The starting design was a 94-residue helical minibinder set against an actinomycete DNA binding domain-containing protein of the excisionase family.

Target sequence: MPVSTLNRDELLQLPAMVDLATAARALGVGRTKAYELAKSGAFPCPVLRIGTTYRVRTADLLRLVGIERQQPGSEDPPARTDT

Starting binder: SNEARRREASLIALYDISIAARRGRLSPRELRRRLVRQLRILRELLREAERRGGDGSPALVAAIRELREILRAVERLLEAVDDGDAARVIRIFQ

In silico complex, binder last:
């Protein structure tokens, strides 16, 4: 994944959930391309569509651009198979 | 500030619900239960925001509009769950 058009300070100051336009800037992807990827299911990390906009978790964006907060794994879903 | 934090926490919860649903890790009953919990939280947040009104604060007006949009989406998700329409649930989350 390429380096974003936001600097590291800007990336680290993002709220936990951002809109798709902000996610596109974080990934260095054009806005139109980002929306096409989200609609086709090809966006490089999970996208929540809620209301009339798309939302992306900042932690997933940071992982994609190679910024580690401290210790990985706190964001992983548990490996549960018992229900 | 506290209201904004609670709104963000609800979005994170909805995000996590969407991931679990896409992966087939939630029964319809559990999905409904989690969505109802978020609906209650969001309704409370919207009621609190509306009591303060949109008295010229652009941030509060935007928050109320966003909460209404999120609420409508959660309500449509619950309808899809009640209809047994798994494809519609996924489409609403996409």
């Amino acid at each position: 994944m390429p380096v974003s058009t936001l600097n590291r300070d800007e990336l680290l100051q993002l709220p936990a959930m951002v809109d798709l336009a902000t996610a596109a800037r974080a990934l260095g992807v054009g806005r139109t391309k980002a929306y096409e990827l989200a609609k086709s299911g090809a966006f490089p990390c999970p996208v929540l569509r809620i209301g009339t906009t798309y939302r992306v978790r900042t932690a997933d964006l940071l992982r994609l651009v190679g910024i580690e907060r401290q210790q990985p794994g706190s964001e992983d879903p548990p490996a549960r198979t018992d229900t | 500030s506290n209201e904004a934090r609670r709104r963000e926490a609800s979005l994170i919860a909805l995000y996590d619900i969407s991931i679990a649903a896409r992966r087939g890790r939630l029964s319809p009953r559990e999905l409904r239960r989690r969505l109802v919990r978020q609906l209650r939280i969001l309704r409370e947040l919207l009621r609190e925001a509306e009591r303060r009104g949109g008295d010229g604060s652009p941030a509060l007006v935007a928050a109320i509009r966003e909460l209404r949009e999120i609420l409508r989406a959660v309500e449509r998700l619950l309808e899809a769950v009640d209809d047994g329409d798994a494809a519609r649930v996924i489409r609403i989350f996409q």

The structures and binding changes described here all came from computation, and however reasonable they look, none was measured.

Binder helix 1 supplied much of the interface. Its Y15 lay against target M17, P46, L48 and R57, hydrogen bonding to D60 and the P46 backbone, while its D16 formed a salt bridge with target R57. From helix 3, binder E66 paired with target R55, and binder I70 and A73 met target I50. In helix 4, binder F93 rested on target L48. Each candidate was made from the best design so far, called the reference, and compared with it. Mutations always refer to the binder.

### Candidate 1: E69N

E69N, in helix 3, left computed binding about the same. The glutamate had leaned on target T52 and hydrogen bonded to it, and the shorter, neutral asparagine kept only the bond. Elsewhere, binder E8 gained a hydrogen bond to the target M17 backbone, and the binder Q94 backbone gained one to target R49. A charge at position 69 seemed unnecessary, but the starting design remained the reference.

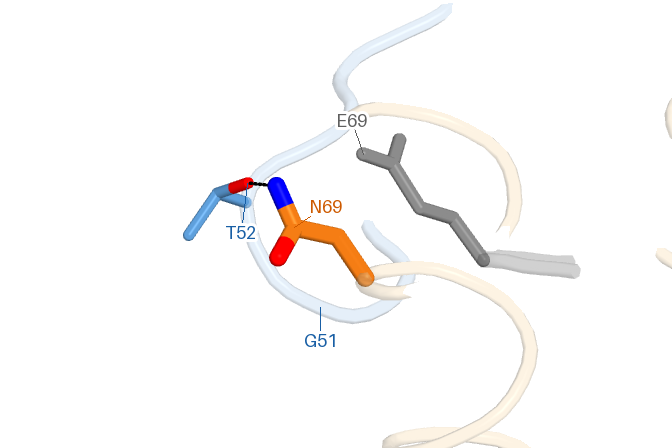
E69N beside target G51 and T52, with the old side chain in gray, the new one in orange and target residues in blue. Throughout, dashed lines are the polar contacts of just the one model drawn; the text follows the consensus of the predictions, so the two can differ.

### Candidate 2: R22I + E66R

With R22I in helix 1 and E66R in helix 3, computed binding went down. Binder R22 had hydrogen bonded to the target V47 backbone, and binder E66 had paired with target R55. The candidate could not be placed reliably. Putting one arginine opposite another was a plausible cause, though the mutations were not separated.

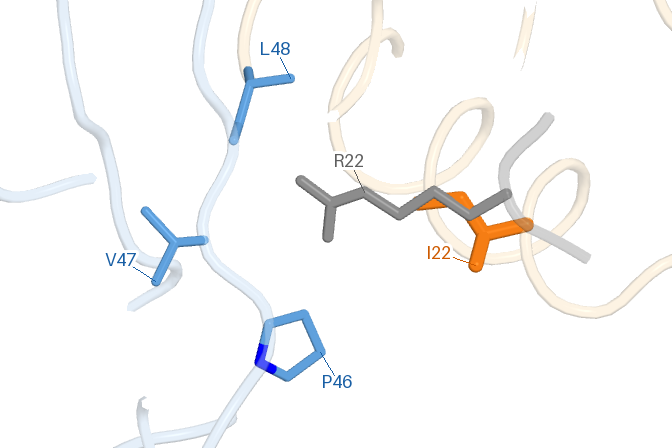
R22I with target P46, V47 and L48.

### Candidate 3: I12M + R22H

The helix 1 pair I12M + R22H made little difference to computed binding and was not kept. Methionine covered target A16 and M17 as isoleucine had, while histidine lost the bond to the target V47 backbone and found no lasting partner. That bond looked dispensable, unless the methionine compensated for it.

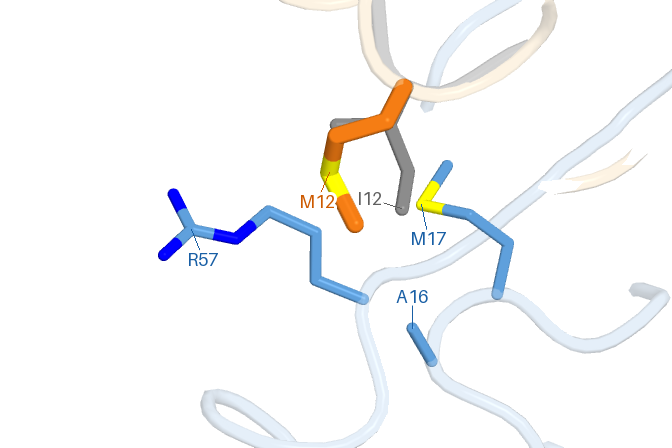
I12M with target A16, M17 and R57, the old binder laid onto the new pose.

### Candidate 4: R25A

After R25A, in the loop following helix 1, computed binding was essentially unchanged. Neither arginine nor alanine made a persistent contact with the target, which probably explained why the long, charged side chain was not missed. The reference stood.

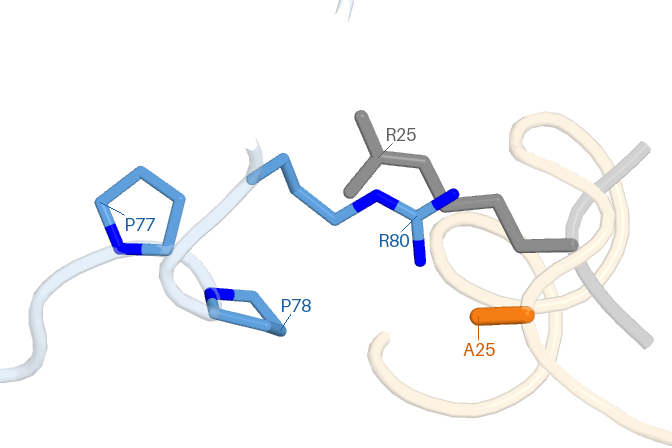
R25A with target P77, P78 and R80.

### Candidate 5: I92E

I92E, in helix 4, had no clear effect on computed binding. Both side chains only grazed target R49, and the glutamate formed no salt bridge with it. The position seemed too peripheral for the new charge to matter, and the mutation was left behind.

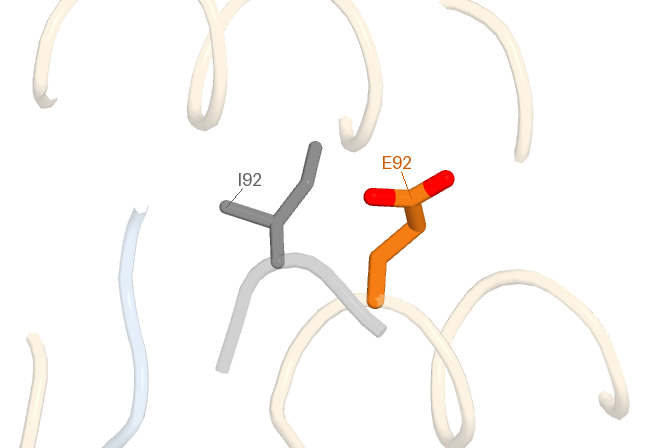
I92E, with no target residue near enough to be drawn.

### Candidate 6: D16S

D16S, in helix 1, lowered computed binding. The aspartate had formed a salt bridge with target R57, and with serine the binder had no dependable placement. Losing the charge pair may have contributed in this background, but there were no trustworthy new contacts to confirm it.

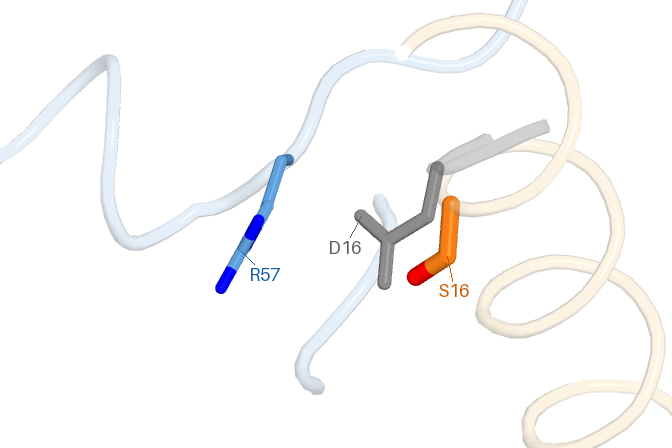
D16S with target R57.

### Candidate 7: I12E

Computed binding went up with I12E in helix 1. Isoleucine had lain against target A16 and M17. Glutamate gave up A16, kept M17 and added a salt bridge to target R57. It probably suited this spot because its methylenes could rest on the methionine while its carboxylate reached the arginine. This candidate became the reference.

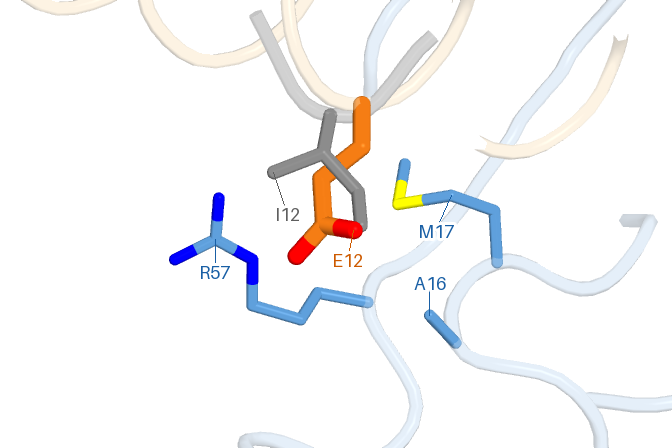
I12E with target A16, M17 and R57.

### Candidate 8: L14D

L14D, also in helix 1, sent computed binding sharply down. The leucine had only brushed target L48 and I50, yet the aspartate left the complex without a convincing arrangement. Such light contact hardly explained the loss. A charge beside these nonpolar residues may have been costly, or the leucine may have supported the binder's own fold.

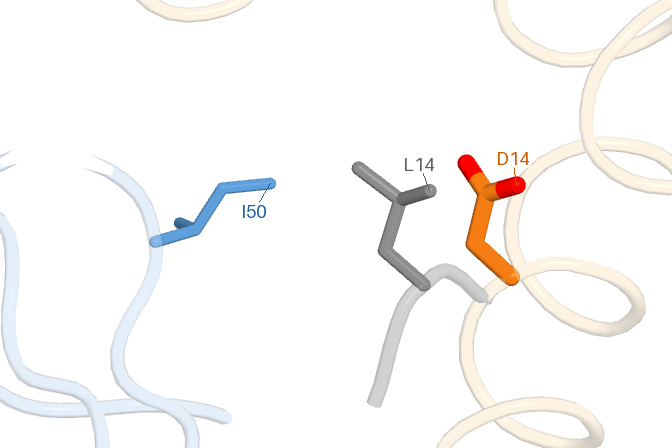
L14D with target I50, the variant laid onto the earlier design's pose.

### Candidate 9: L11V

Computed binding fell with L11V in helix 1. Valine lay against target R55 just as leucine had, but over in helix 3, binder E69 lost its hydrogen bond to target T52. The smaller side chain may have shifted how the binder sat, though the local contacts offered no explanation. Leucine stayed.

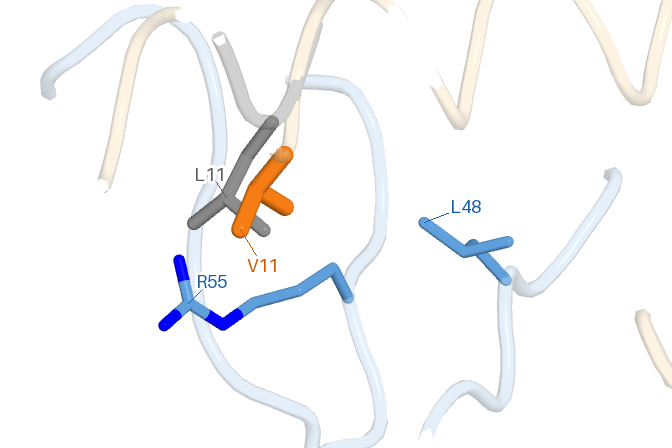
L11V with target L48 and R55.

### Candidate 10: L11F + E12L

Together, L11F + E12L in helix 1 brought computed binding far down. In the reference, binder L11 met target R55, and binder E12 touched target M17 and paired with R57. No reliable complex emerged. Leucine could not make that salt bridge, and phenylalanine may have been too bulky, but their shares of the loss were unknown.

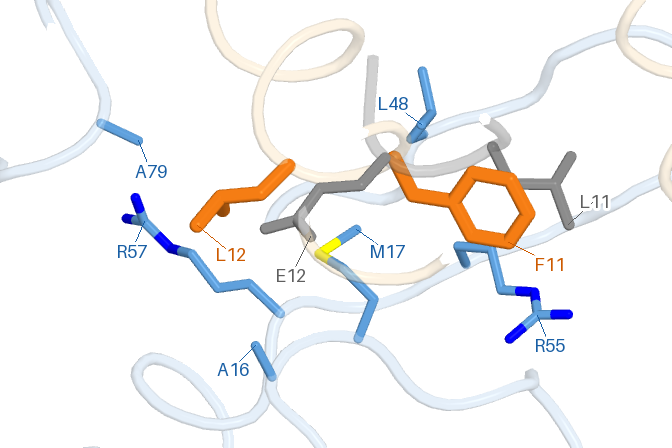
L11F + E12L with target A16, M17, L48, R55, R57 and A79.

### Candidate 11: E12M + F93Y

E12M + F93Y, in helices 1 and 4, took computed binding down. Methionine touched target A16 and M17 but lacked the salt bridge to R57. Tyrosine stayed on target L48, although the backbone hydrogen bond between binder position 93 and target R49 disappeared. The result fitted the earlier preference for glutamate at position 12, without excluding a cost from the tyrosine.

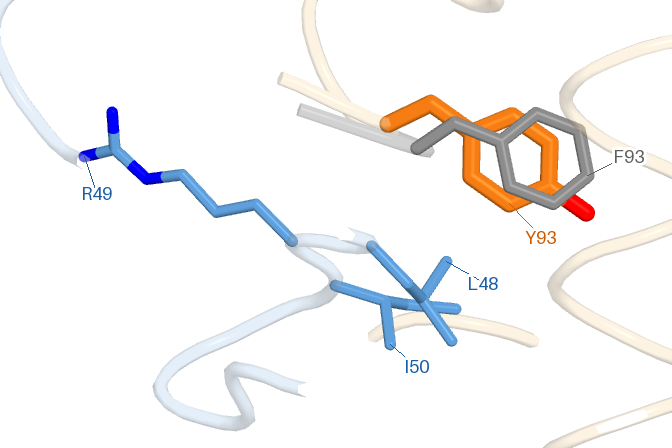
F93Y with target L48, R49 and I50.

### Candidate 12: Y15Q + D16N

Computed binding dropped with the helix 1 pair Y15Q + D16N. Glutamine still reached target M17, L48 and R57 and bonded to the P46 backbone, but it lost the tyrosine's nonpolar contact with P46 and its hydrogen bond to D60. Asparagine offered target R57 a hydrogen bond in place of a salt bridge, and binder E12 lost its bridge too. The missing ring, the missing charge pairs or both could have been responsible.

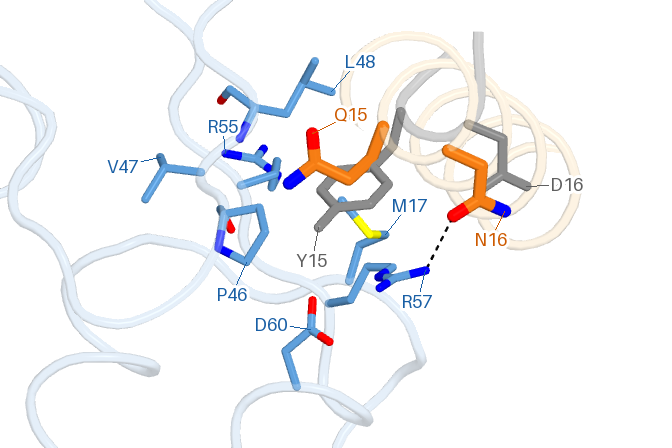
Y15Q + D16N with target M17, P46, V47, L48, R55, R57 and D60.

### Candidate 13: E8W + Y15W

E8W + Y15W, both in helix 1, drove computed binding steeply down. Binder E8 had only skimmed target M17, whereas binder Y15 sat among target M17, P46, L48 and R57 and bonded to D60. The candidate's position on the target was uncertain. Tryptophan, larger and without a hydroxyl, may have fitted the tyrosine's site badly, although position 8 could also have contributed.

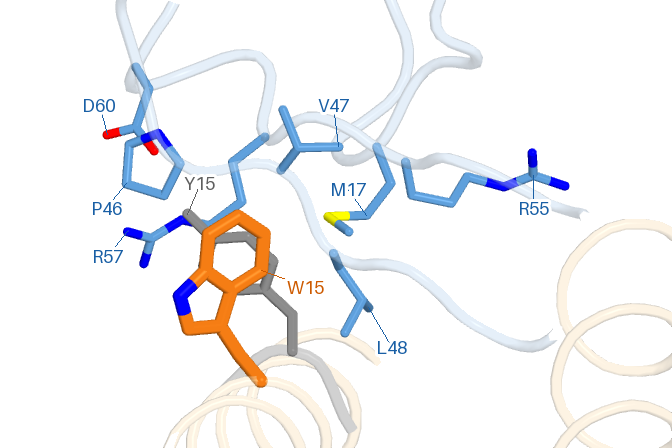
Y15W with target M17, P46, V47, L48, R55, R57 and D60.

### Candidate 14: E8N + E69R

A large fall in computed binding followed E8N in helix 1 and E69R in helix 3. Binder E8 had been at the fringe of target M17, and binder E69 had hydrogen bonded to target T52. No credible placement remained. Since position 69 had tolerated asparagine, losing its acid was an unlikely explanation by itself, leaving the arginine's size or charge, or the change at position 8.

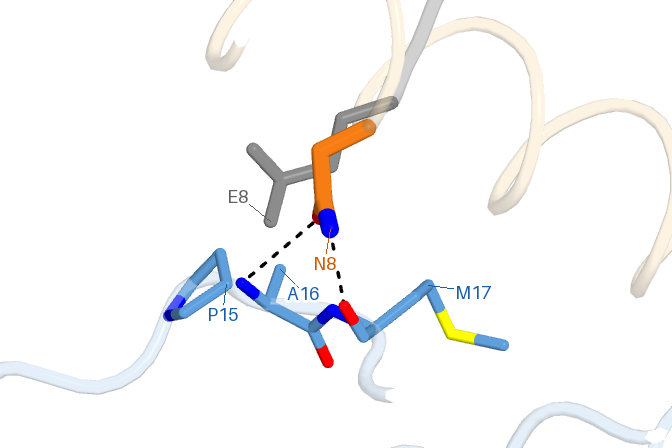
E8N with target P15, A16 and M17.

### Candidate 15: E8M + A73L

E8M + A73L, in helices 1 and 3, raised computed binding. Where glutamate had scarcely reached target M17, methionine settled against both P15 and M17. Leucine traded the alanine's contact with target I50 for glancing ones along L48, R49 and I50. Binder Y15 gained a bond to the target P46 backbone and contact with V56.

Meanwhile binder L11 left target R55, binder E12 lost its bridge to target R57, and binder E69 lost its bond to target T52. Better nonpolar coverage apparently outweighed these losses, though neither mutation could be credited alone. Both entered the new reference.

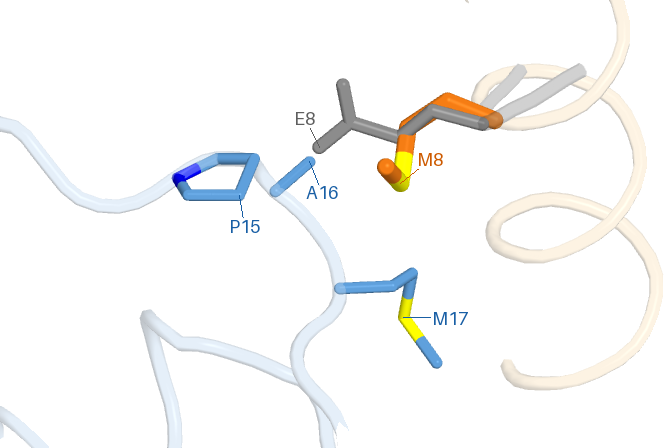
E8M with target P15, A16 and M17.

### Candidate 16: D16T

Computed binding held roughly steady with D16T in helix 1. The salt bridge to target R57 gave way to a faint contact, so that charge pair appeared nonessential in this background. The contacts did not show why serine had fared worse earlier, and both the side chain and the reference differed. Aspartate was retained.

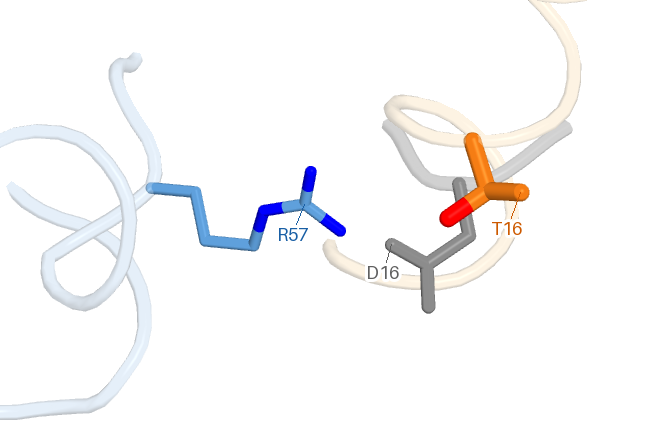
D16T with target R57.

### Candidate 17: E66W

With E66W in helix 3, computed binding plunged. The salt bridge to target R55 was no longer possible, and the binder could not be positioned with confidence. This single mutation suggested that the site favored an acid, disfavored a bulky ring, or both, in keeping with the earlier loss involving E66R.

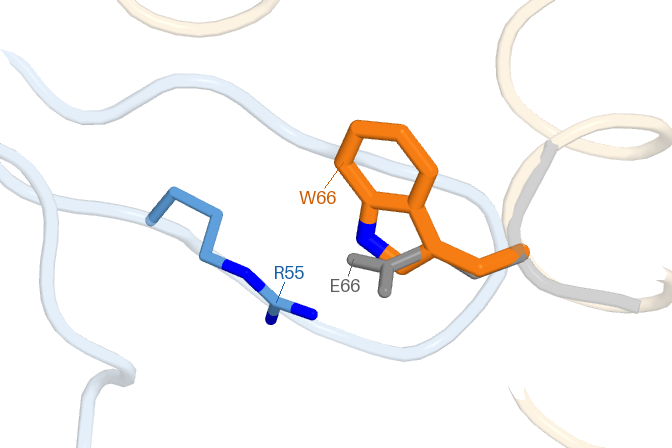
E66W with target R55, the variant laid onto the earlier design's pose.

### Candidate 18: L11V

On this reference, L11V in helix 1 sent computed binding up. Leucine now contacted only target I50, whereas valine met M17, I50 and R55, and binder E12 gained packing against target R57. The same mutation had lowered computed binding before E8M + A73L, so that pair may have reseated the helix in a way that suited a compact side chain. The candidate became the reference.

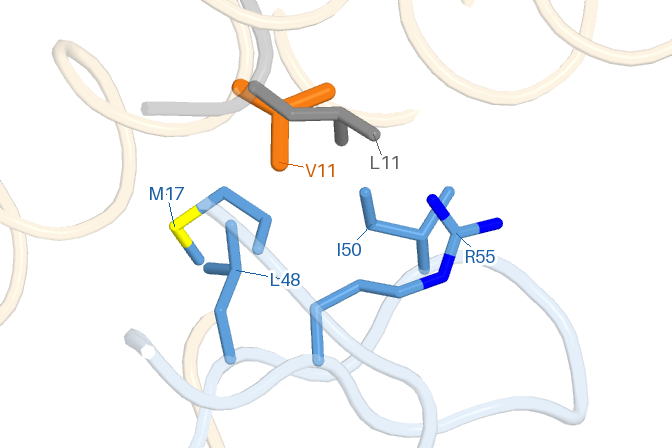
L11V with target M17, L48, I50 and R55.

### Candidate 19: L73E

L73E, in helix 3, pushed computed binding a long way down. Leucine had lightly touched target L48, R49 and I50, while glutamate pressed against I50 and G51. The backbones of binder F93 and Q94 gained hydrogen bonds to target R49, but binder V11 lost target I50 and binder Y15 lost target V47. The added bonds apparently could not offset an unpaired charge on a nonpolar surface and the disturbed packing of helix 1.

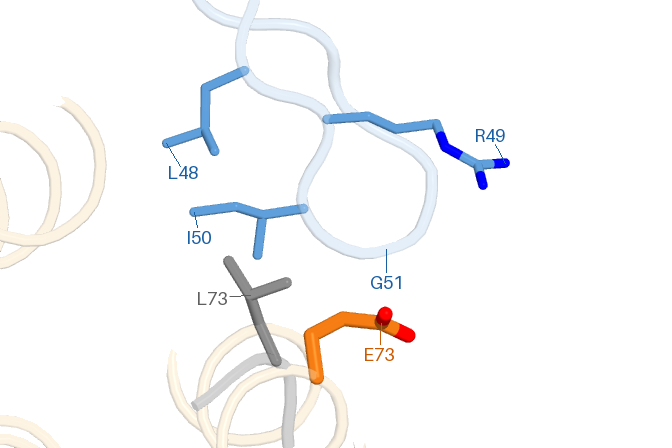
L73E with target L48, R49, I50 and G51.

### The final design

Candidate 18 was the best overall, carrying E8M + L11V + I12E + A73L. Its computed binding was far above that of the start, and its interface was predicted with confidence, with binder E12 again bridging to target R57.

Final binder: SNEARRRMASVEALYDISIAARRGRLSPRELRRRLVRQLRILRELLREAERRGGDGSPALVAAIRELREILRLVERLLEAVDDGDAARVIRIFQ

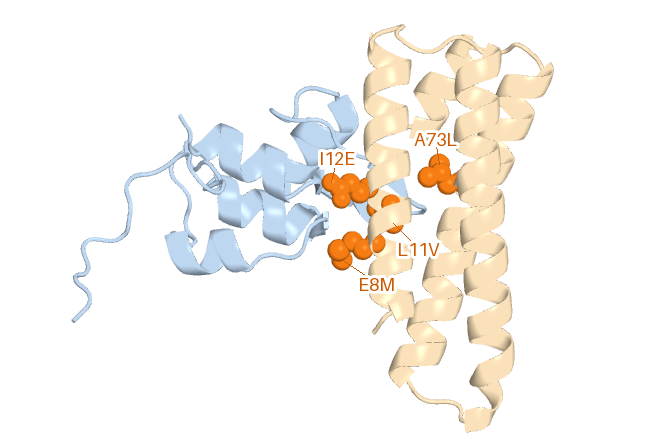
The whole final complex, with the target in pale blue, the binder in pale orange and the side chains that differ from the start as orange spheres.

### What the target wants

The predictions favored a nonpolar binding face with acids placed opposite the target's arginines. Binder Y15 was its center, with the ring among target M17, P46, V47, L48, V56 and R57 and hydrogen bonds to D60 and the P46 backbone. Around it, binder M8 covered target P15, A16 and M17, binder I19 met target P46, binder I70 met target I50, and binder F93 met target L48. Position 11 favored compact valine, but only once M8 and L73 were present.

Glutamate was favored at binder position 12, facing target R57, and at position 66, facing target R55. The salt bridge from binder D16 mattered less consistently, and positions 25 and 92 tolerated the substitutions tried.

The predictions argued against acids at binder positions 14 and 73, beside target L48 and I50, and against tryptophan at position 66. Replacing binder Y15, or putting phenylalanine at position 11 or arginine at 66 or 69, also looked unfavorable, though these were tried only in pairs. Overall, computed binding favored well-fitted nonpolar side chains and correctly paired charges over simply adding hydrogen bonds.